# Design review: a nanobody on the ribosomal processing cysteine protease Prp

The surface covered here is a mixed one, where the end of a helix meets a neighbouring strand, the loop between them and the tail of the chain. It offers an exposed aromatic ring, a proline, and acidic and basic side chains close together. The target is the ribosomal processing cysteine protease Prp from Acidaminococcaceae, and the binder is a nanobody. Structures and outcomes alike are computed by a prediction model, and no experiment has confirmed any of them.

Target sequence: MITIDLYRNHKGEITGFRSQGHAGDAPAGESVICAWVSAATQMALVGLEQQLKYPVDYQVDQDKGVLQVTLQRTPDIKTQTLLGSMETVLYQLAEQCPQDVRIREHGGEMNV

Starting binder sequence: EVQLVESGGGLVQAGGSLRLSCVASGIDVSDDTLAWYRQPPGNERDWVATISEYYTRYADSVKGRFTVSRDNAKNTLYLQMNSLEPEDTATYYCWDQNNQIWGQGTLVTVSS

Numbering runs sequentially along each chain, so the binder's numbers do not follow an antibody scheme.

In the starting model, the binder's CDR2 loop does much of the work. Its R57 forms a salt bridge with target E95 and lies against target Y91, while Y54 and Y55 reach target E105 and the tail around M110 and N111. From CDR3, W95 covers target P98 and Q97 meets the strand at R102 and I103. Framework residues Y37, W47 and W102 add contacts around E95 and P98. Each trial below makes one substitution in the parent, the best design so far.

## Trial 1: Y to I at position 55

The substitution is Y to I at position 55, in the binder's CDR2. Predicted affinity falls, and the parent stays. In the parent, Y55 rests against target Y91 and E105, and its backbone hydrogen-bonds to N111. With I55 the model settles on no reliable placement, so the new contacts cannot be read. Isoleucine lacks the aromatic ring, which may leave Y91 and E105 less well covered in this setting.

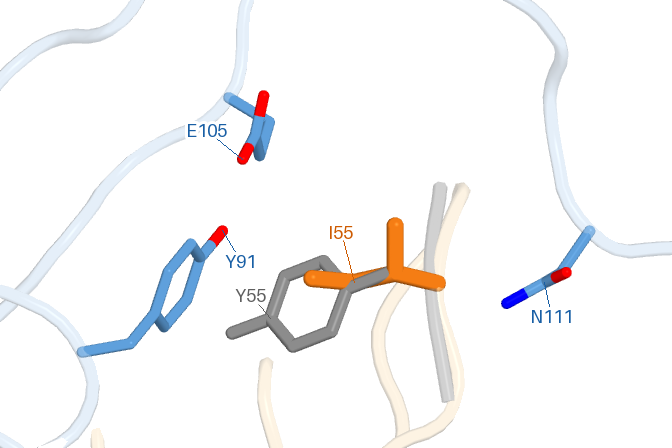
Y to I at position 55, laid onto the parent's pose near target Y91, E105 and N111, with the old side chain gray, the new one orange and the target's residues blue. Each close-up shows one of several predicted models, with close polar atoms joined by dashes; the text counts only contacts that most of the models share.

## Trial 2: T to N at position 33

Here T becomes N at position 33, in the binder's CDR1. The result is a poorer predicted binder, and the parent is kept. T33 has no lasting contact with the target, and the model with N33 is too uncertain to show one. The contacts therefore do not explain the drop, though asparagine's more polar side chain may suit this spot less well.

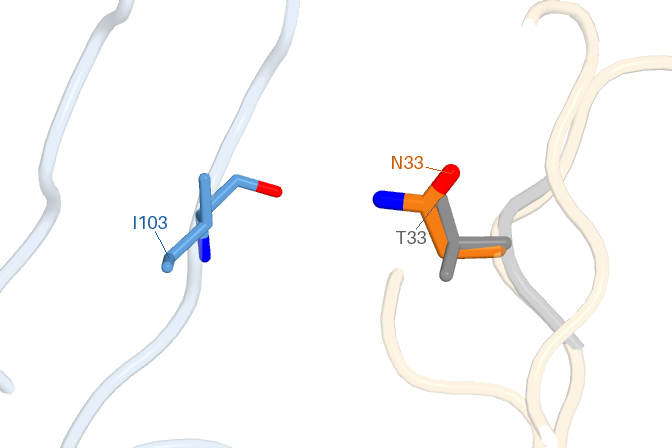
T to N at position 33, laid onto the parent's pose near target I103.

## Trial 3: Y to D at position 54

At position 54 in CDR2, Y is replaced by D. Computed binding goes down, so the parent is unchanged. The binder's Y54 lies across target E105, G107, G108 and M110. No dependable pose emerges for D54. Aspartate is small and negatively charged, so it probably gives up the broad aromatic contact and sits poorly near the acidic E105.

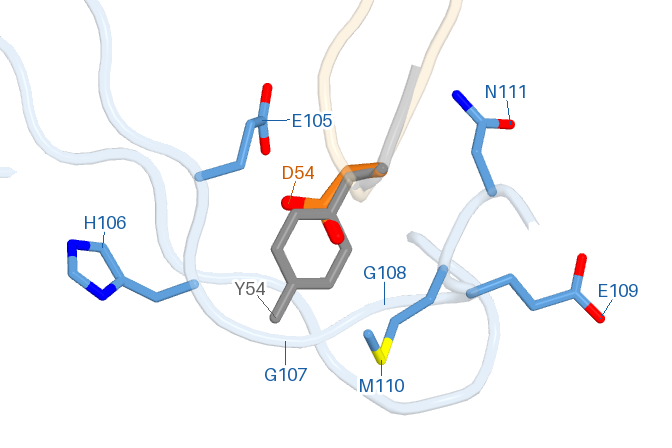
Y to D at position 54, laid onto the parent's pose near target E105, G107, G108 and M110.

## Trial 4: Q to H at position 97

This trial changes Q to H at position 97, in the binder's CDR3. The predicted effect is negative, and the parent remains. Q97 lies against target R102, and its side chain hydrogen-bonds to the backbone of I103. The model does not place H97 with confidence. Histidine's ring has a different shape from glutamine's flexible amide and may not replace that pairing.

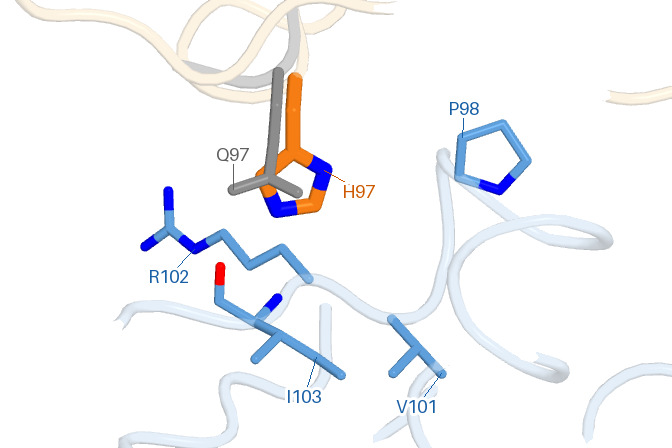
Q to H at position 97, laid onto the parent's pose near target R102 and I103.

## Trial 5: N to D at position 98

One residue along in CDR3, N gives way to D at position 98. Predicted affinity rises, and the D98 design becomes the parent. Neither N98 nor D98 holds a lasting contact with the target, so the contacts do not account for the gain. Aspartate does add a negative charge on the side of the binder that faces the target's arginine-bearing strand, and a longer-range attraction is one possible reason.

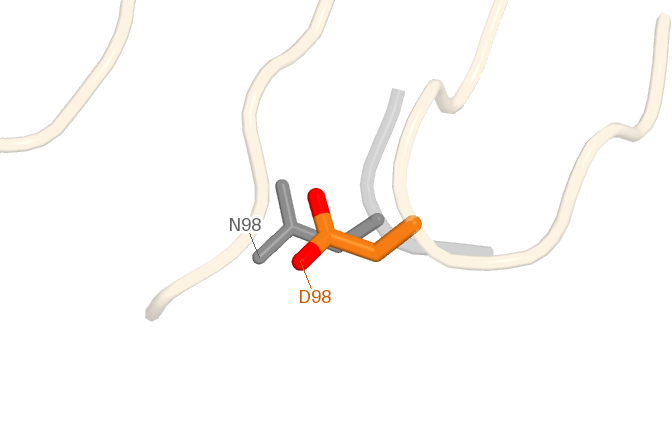
N to D at position 98, with no target residue close enough to be drawn.

## Trial 6: R to H at position 57

The substitution is R to H at position 57, in CDR2. Computed binding goes down by a large margin, and the D98 parent stays. R57 lies against target Y91 and forms a salt bridge with E95. With H57 there is no trustworthy pose to compare. Histidine is shorter and often uncharged, so it is likely a weak substitute in that salt bridge.

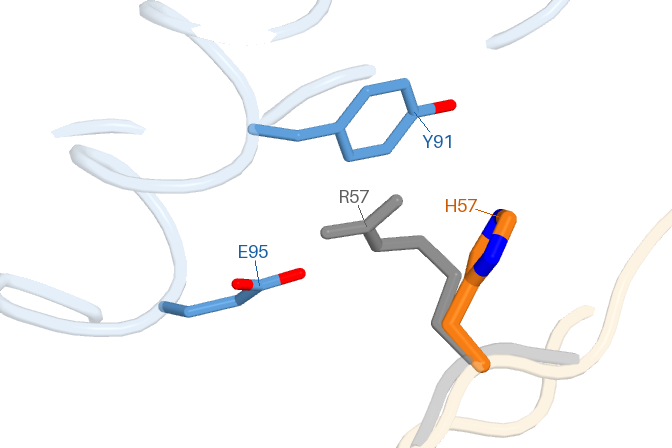
R to H at position 57, laid onto the parent's pose near target Y91 and E95.

## Trial 7: Q to R at position 97

Position 97 changes again, this time from Q to R. This is a far poorer predicted binder, and it is not carried forward. The parent's Q97 touches target R102 and hydrogen-bonds through its side chain to the backbone of I103. R97 yields no clear placement. A positive charge beside R102 probably brings repulsion where the neutral glutamine brings none.

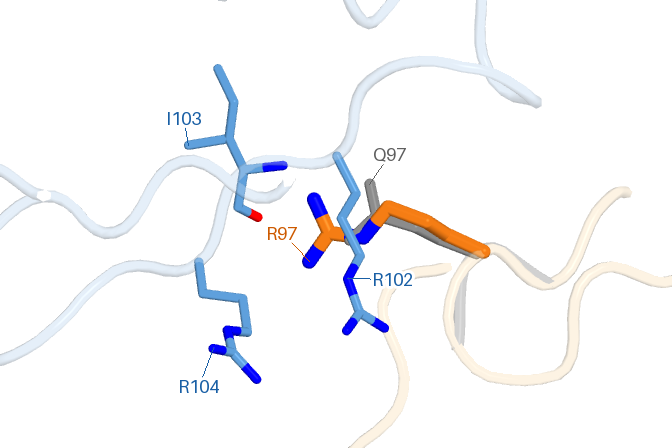
Q to R at position 97, laid onto the parent's pose near target R102, I103 and R104.

## Trial 8: W to R at position 95

W becomes R at position 95, at the start of CDR3. Predicted affinity decreases sharply, so the parent holds. The binder's W95 covers target P98 and Q99. Once it is arginine, the model no longer commits to an arrangement. The likely loss is the broad nonpolar face that tryptophan offers to a proline.

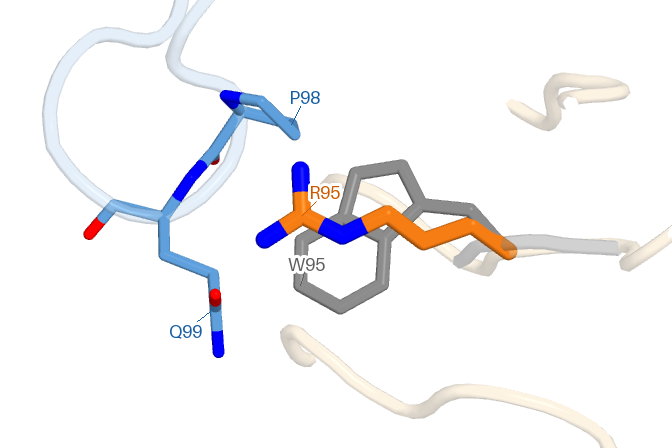
W to R at position 95, laid onto the parent's pose near target P98 and Q99.

## Trial 9: Y to I at position 55

Y to I at position 55 is made again, now in the parent carrying D98. Predicted affinity increases, and I55 joins D98 in the new parent.

The whole pose shifts. I55 keeps its contact with target Y91 but loses E105 and the backbone bond to N111. Elsewhere the binder's E53 also lets go of N111, Y54 leaves M110 and W95 leaves Q99. In exchange, T50 hydrogen-bonds to target E95, and Y54 reaches R8 and G12. The binder thus leans less on the target's tail. The same substitution did worse with N98, so its value appears to depend on the background. The smaller side chain may permit the new placement, but the contacts do not show why D98 matters to it.

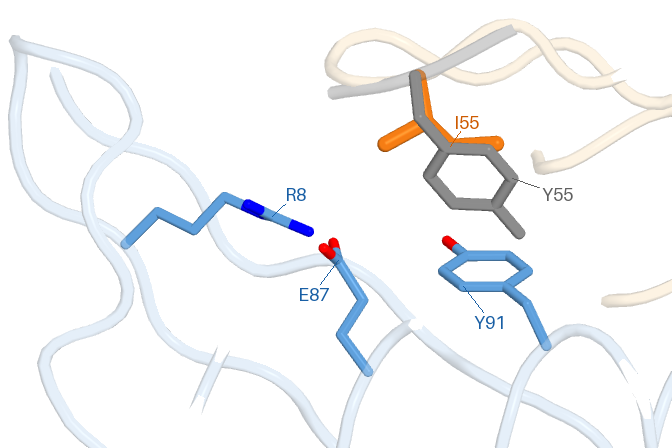
Y to I at position 55, with the old binder laid onto the new pose near target R8, E87 and Y91.

## Trial 10: S to Y at position 52

In CDR2, S is exchanged for Y at position 52. The predicted effect is strongly negative, and the parent is retained. In the shifted pose, S52 only grazes target Y91 and E105. Y52 leaves the model without a firm answer. Tyrosine is much larger than serine, so crowding at this close approach is a reasonable inference.

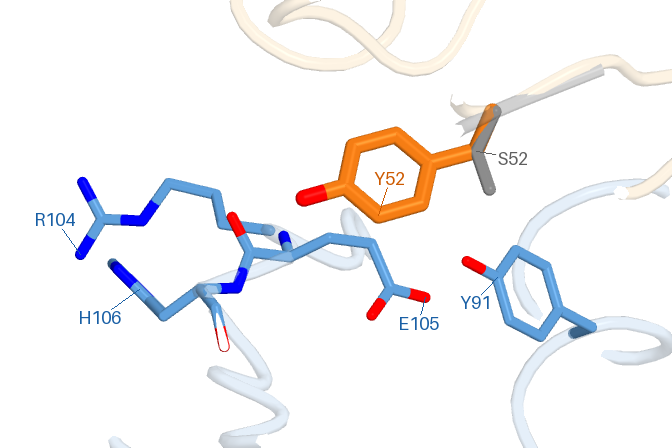
S to Y at position 52, laid onto the parent's pose near target Y91, R104, E105 and H106.

## Trial 11: R to N at position 57

Position 57 goes from R to N. Computed binding drops heavily, and the parent does not change. R57 now lies against both target Y91 and E95, with the salt bridge to E95 intact. N57 gives no usable pose. Asparagine is short and carries no charge, so it cannot form that salt bridge.

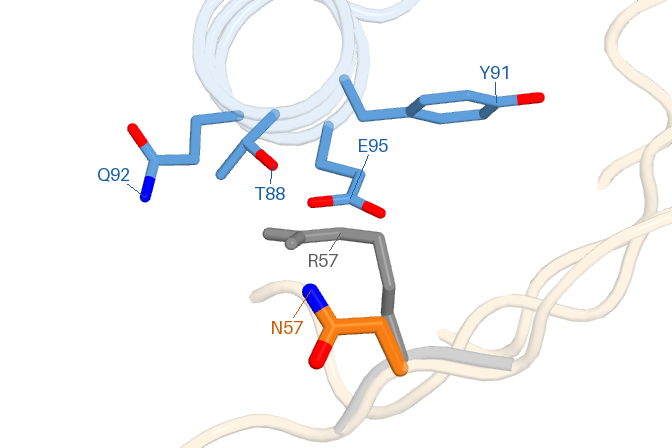
R to N at position 57, laid onto the parent's pose near target Y91 and E95.

## Trial 12: D to V at position 98

This substitution is D to V at position 98, in CDR3. It makes a far poorer predicted binder, and D98 stays in the parent. Since the pose shifted, the backbone of D98 hydrogen-bonds to target R102. The V98 model is not certain enough to tell whether that bond survives. Valine removes the negative charge, a plausible cost beside the target's arginines.

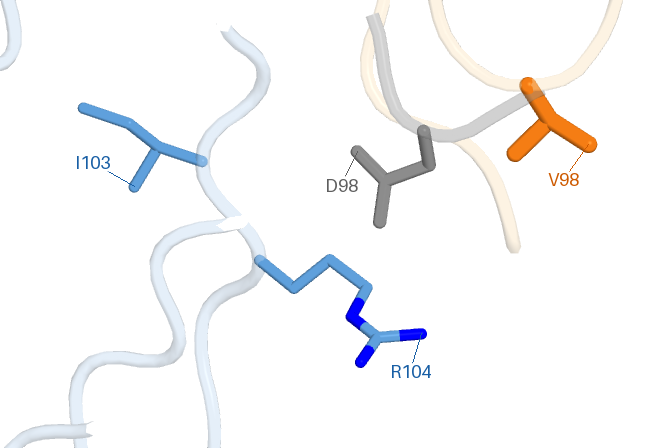
D to V at position 98, near target I103 and R104.

## Trial 13: E to N at position 53

E is replaced by N at position 53, in CDR2. The design is a better predicted binder, and N53 enters the parent. Neither E53 nor N53 has a lasting contact with the target in this pose, so the contacts leave the gain unexplained. The substitution removes a negative charge, but nothing in the model shows that this is the cause.

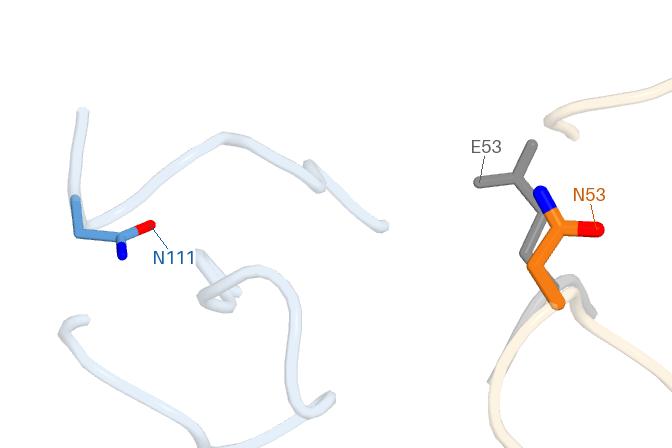
E to N at position 53, near target N111.

## Trial 14: D to Y at position 98

At position 98, D is changed to Y. Predicted affinity falls a long way, and the parent keeps D98. This time the pose is clear: the backbone bond to target R102 remains, and Y98 also lies against R104. More contact does not mean a better prediction here. What disappears is the aspartate's negative charge, which may matter more near R102 and R104 than the added ring.

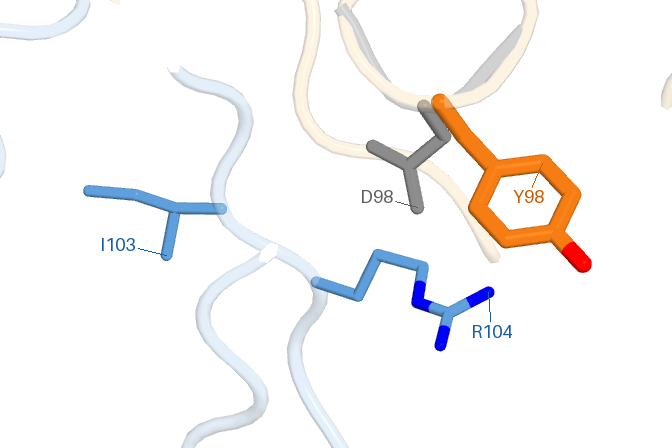
D to Y at position 98, near target I103 and R104.

## Trial 15: R to D at position 57

R to D at position 57 reverses the charge of the side chain. The predicted effect is negative and large, so the parent stands. R57 pairs with target E95 and lies against Y91. No convincing pose is found for D57. An acid facing the acidic E95 would be expected to repel it.

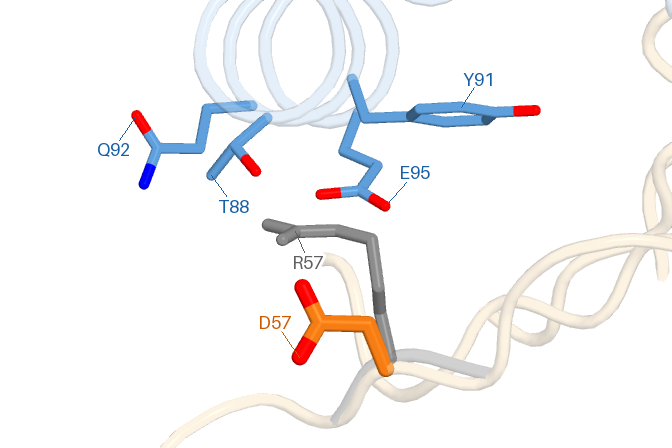
R to D at position 57, laid onto the parent's pose near target Y91 and E95.

## Trial 16: T to R at position 33

In CDR1, T is swapped for R at position 33. Computed binding goes down steeply, and the parent is kept. T33 makes only light contact with target Y91, I103 and E105. The model cannot place R33 reliably. Although E105 is acidic, arginine is long and bulky, and the space probably does not accommodate it.

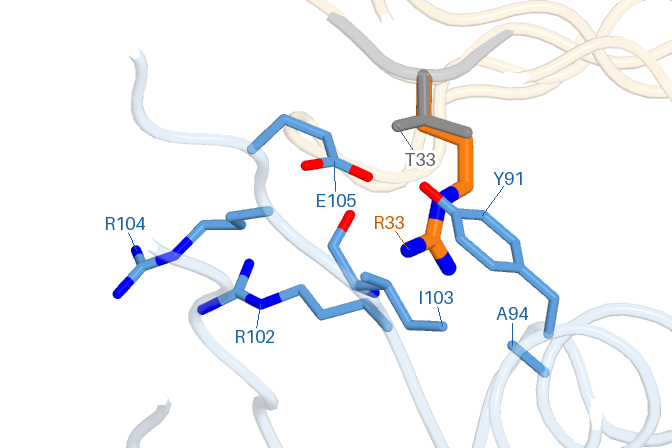
T to R at position 33, laid onto the parent's pose near target Y91, I103 and E105.

## Trial 17: R to K at position 57

The substitution is R to K at position 57, which preserves the positive charge. It is nonetheless a far poorer predicted binder, and the parent keeps R57. That arginine holds the salt bridge to target E95 and lies against Y91. K57 does not give a dependable pose. Charge alone seems insufficient, and arginine's broader charged group may serve both neighbours better.

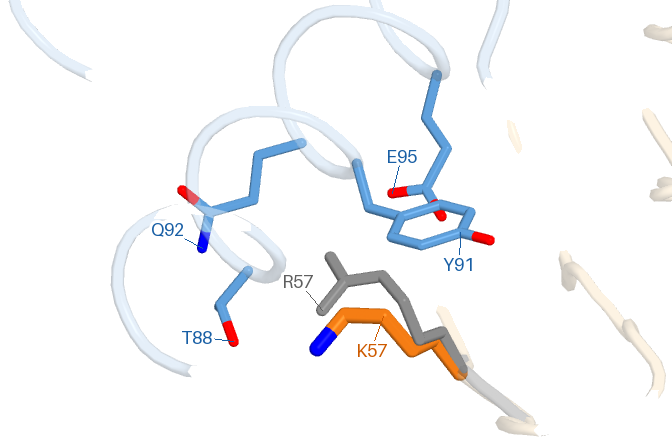
R to K at position 57, laid onto the parent's pose near target Y91 and E95.

## Trial 18: T to V at position 33

T becomes V at position 33, in CDR1. Predicted affinity rises, and V33 is carried into the parent. The light contacts with target Y91, I103 and E105 are the same before and after, so they do not explain the change. Valine is close to threonine in size but less polar, which may suit the setting between Y91 and I103.

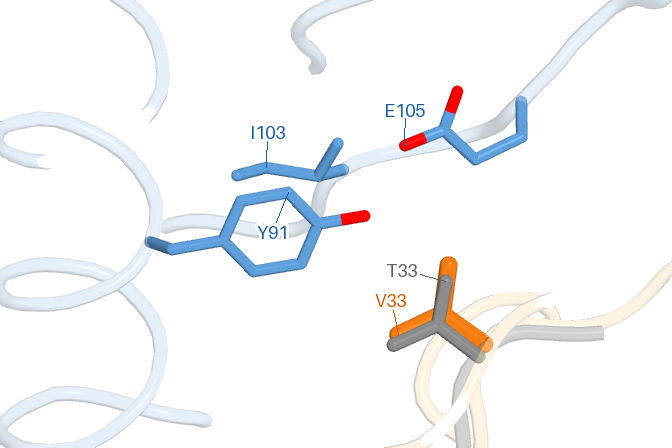
T to V at position 33, near target Y91, I103 and E105.

## Trial 19: V to F at position 33

Position 33 now goes from V to F. Predicted affinity decreases by a wide margin, and V33 remains. F33 does lie against target Y91, but its neighbours rearrange. The binder's T50 loses both Y91 and its hydrogen bond to E95, and Y54 trades G12 for G107. S52 gains a hydrogen bond to E105. The larger ring probably displaces T50, at a cost its own contact does not repay.

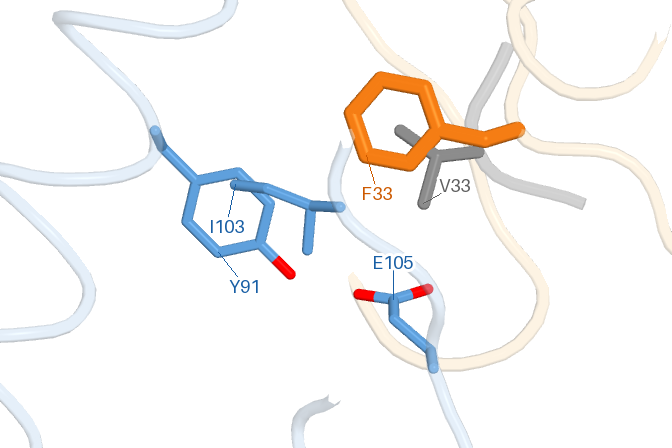
V to F at position 33, near target Y91, I103 and E105.

## The final design

The best design overall is the parent from trial 18, which carries V33, N53, I55 and D98. It is a far better predicted binder than the starting design, and its modelled interface is confident.

Final binder sequence: EVQLVESGGGLVQAGGSLRLSCVASGIDVSDDVLAWYRQPPGNERDWVATISNYITRYADSVKGRFTVSRDNAKNTLYLQMNSLEPEDTATYYCWDQDNQIWGQGTLVTVSS

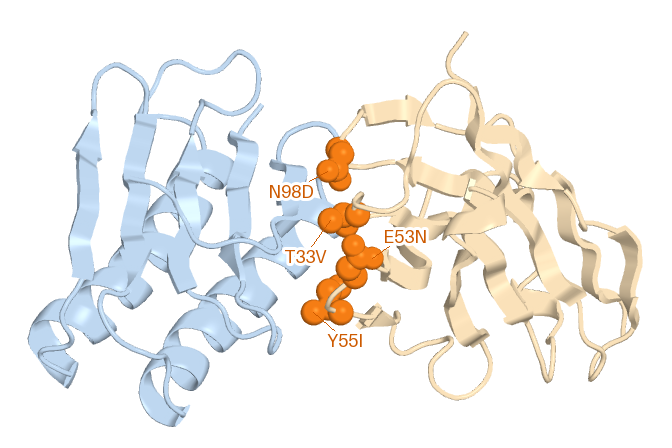
The whole final complex, with the target pale blue, the binder pale orange and the side chains that differ from the start shown as orange spheres.

## What this target wants from a binder

The predictions favor an arginine at binder position 57 above all. It meets target E95 and Y91 together, and histidine, asparagine, aspartate and even lysine all fare far worse there.

Around Y91, they favor small, close-fitting side chains. At position 33, valine is preferred to threonine, while asparagine, arginine and phenylalanine lose ground. Serine at 52 is preferred to tyrosine. Isoleucine at 55 helps only after D98 is in place, so that advice belongs to this background. T50, never varied, bonds to E95 in the final model and is worth protecting from bulky neighbours.

Along the target's arginine-bearing strand, they favor aspartate at position 98 over asparagine, valine and tyrosine, which suggests a role for negative charge. Glutamine at 97 is preferred to histidine and, more strongly, to arginine. It pairs with the backbone of I103, and added positive charge beside R102 is best avoided.

At the edges, large aromatic side chains look useful: W95 over target P98, and Y54 across R8, G12 and E105. Arginine at 95 and aspartate at 54 both score as losses, though each position was tried with only that one alternative. Asparagine at 53 is favored over glutamate for reasons the contacts do not reveal. The broader caution is that added contact, as with Y98 and F33, can still come with a much poorer prediction.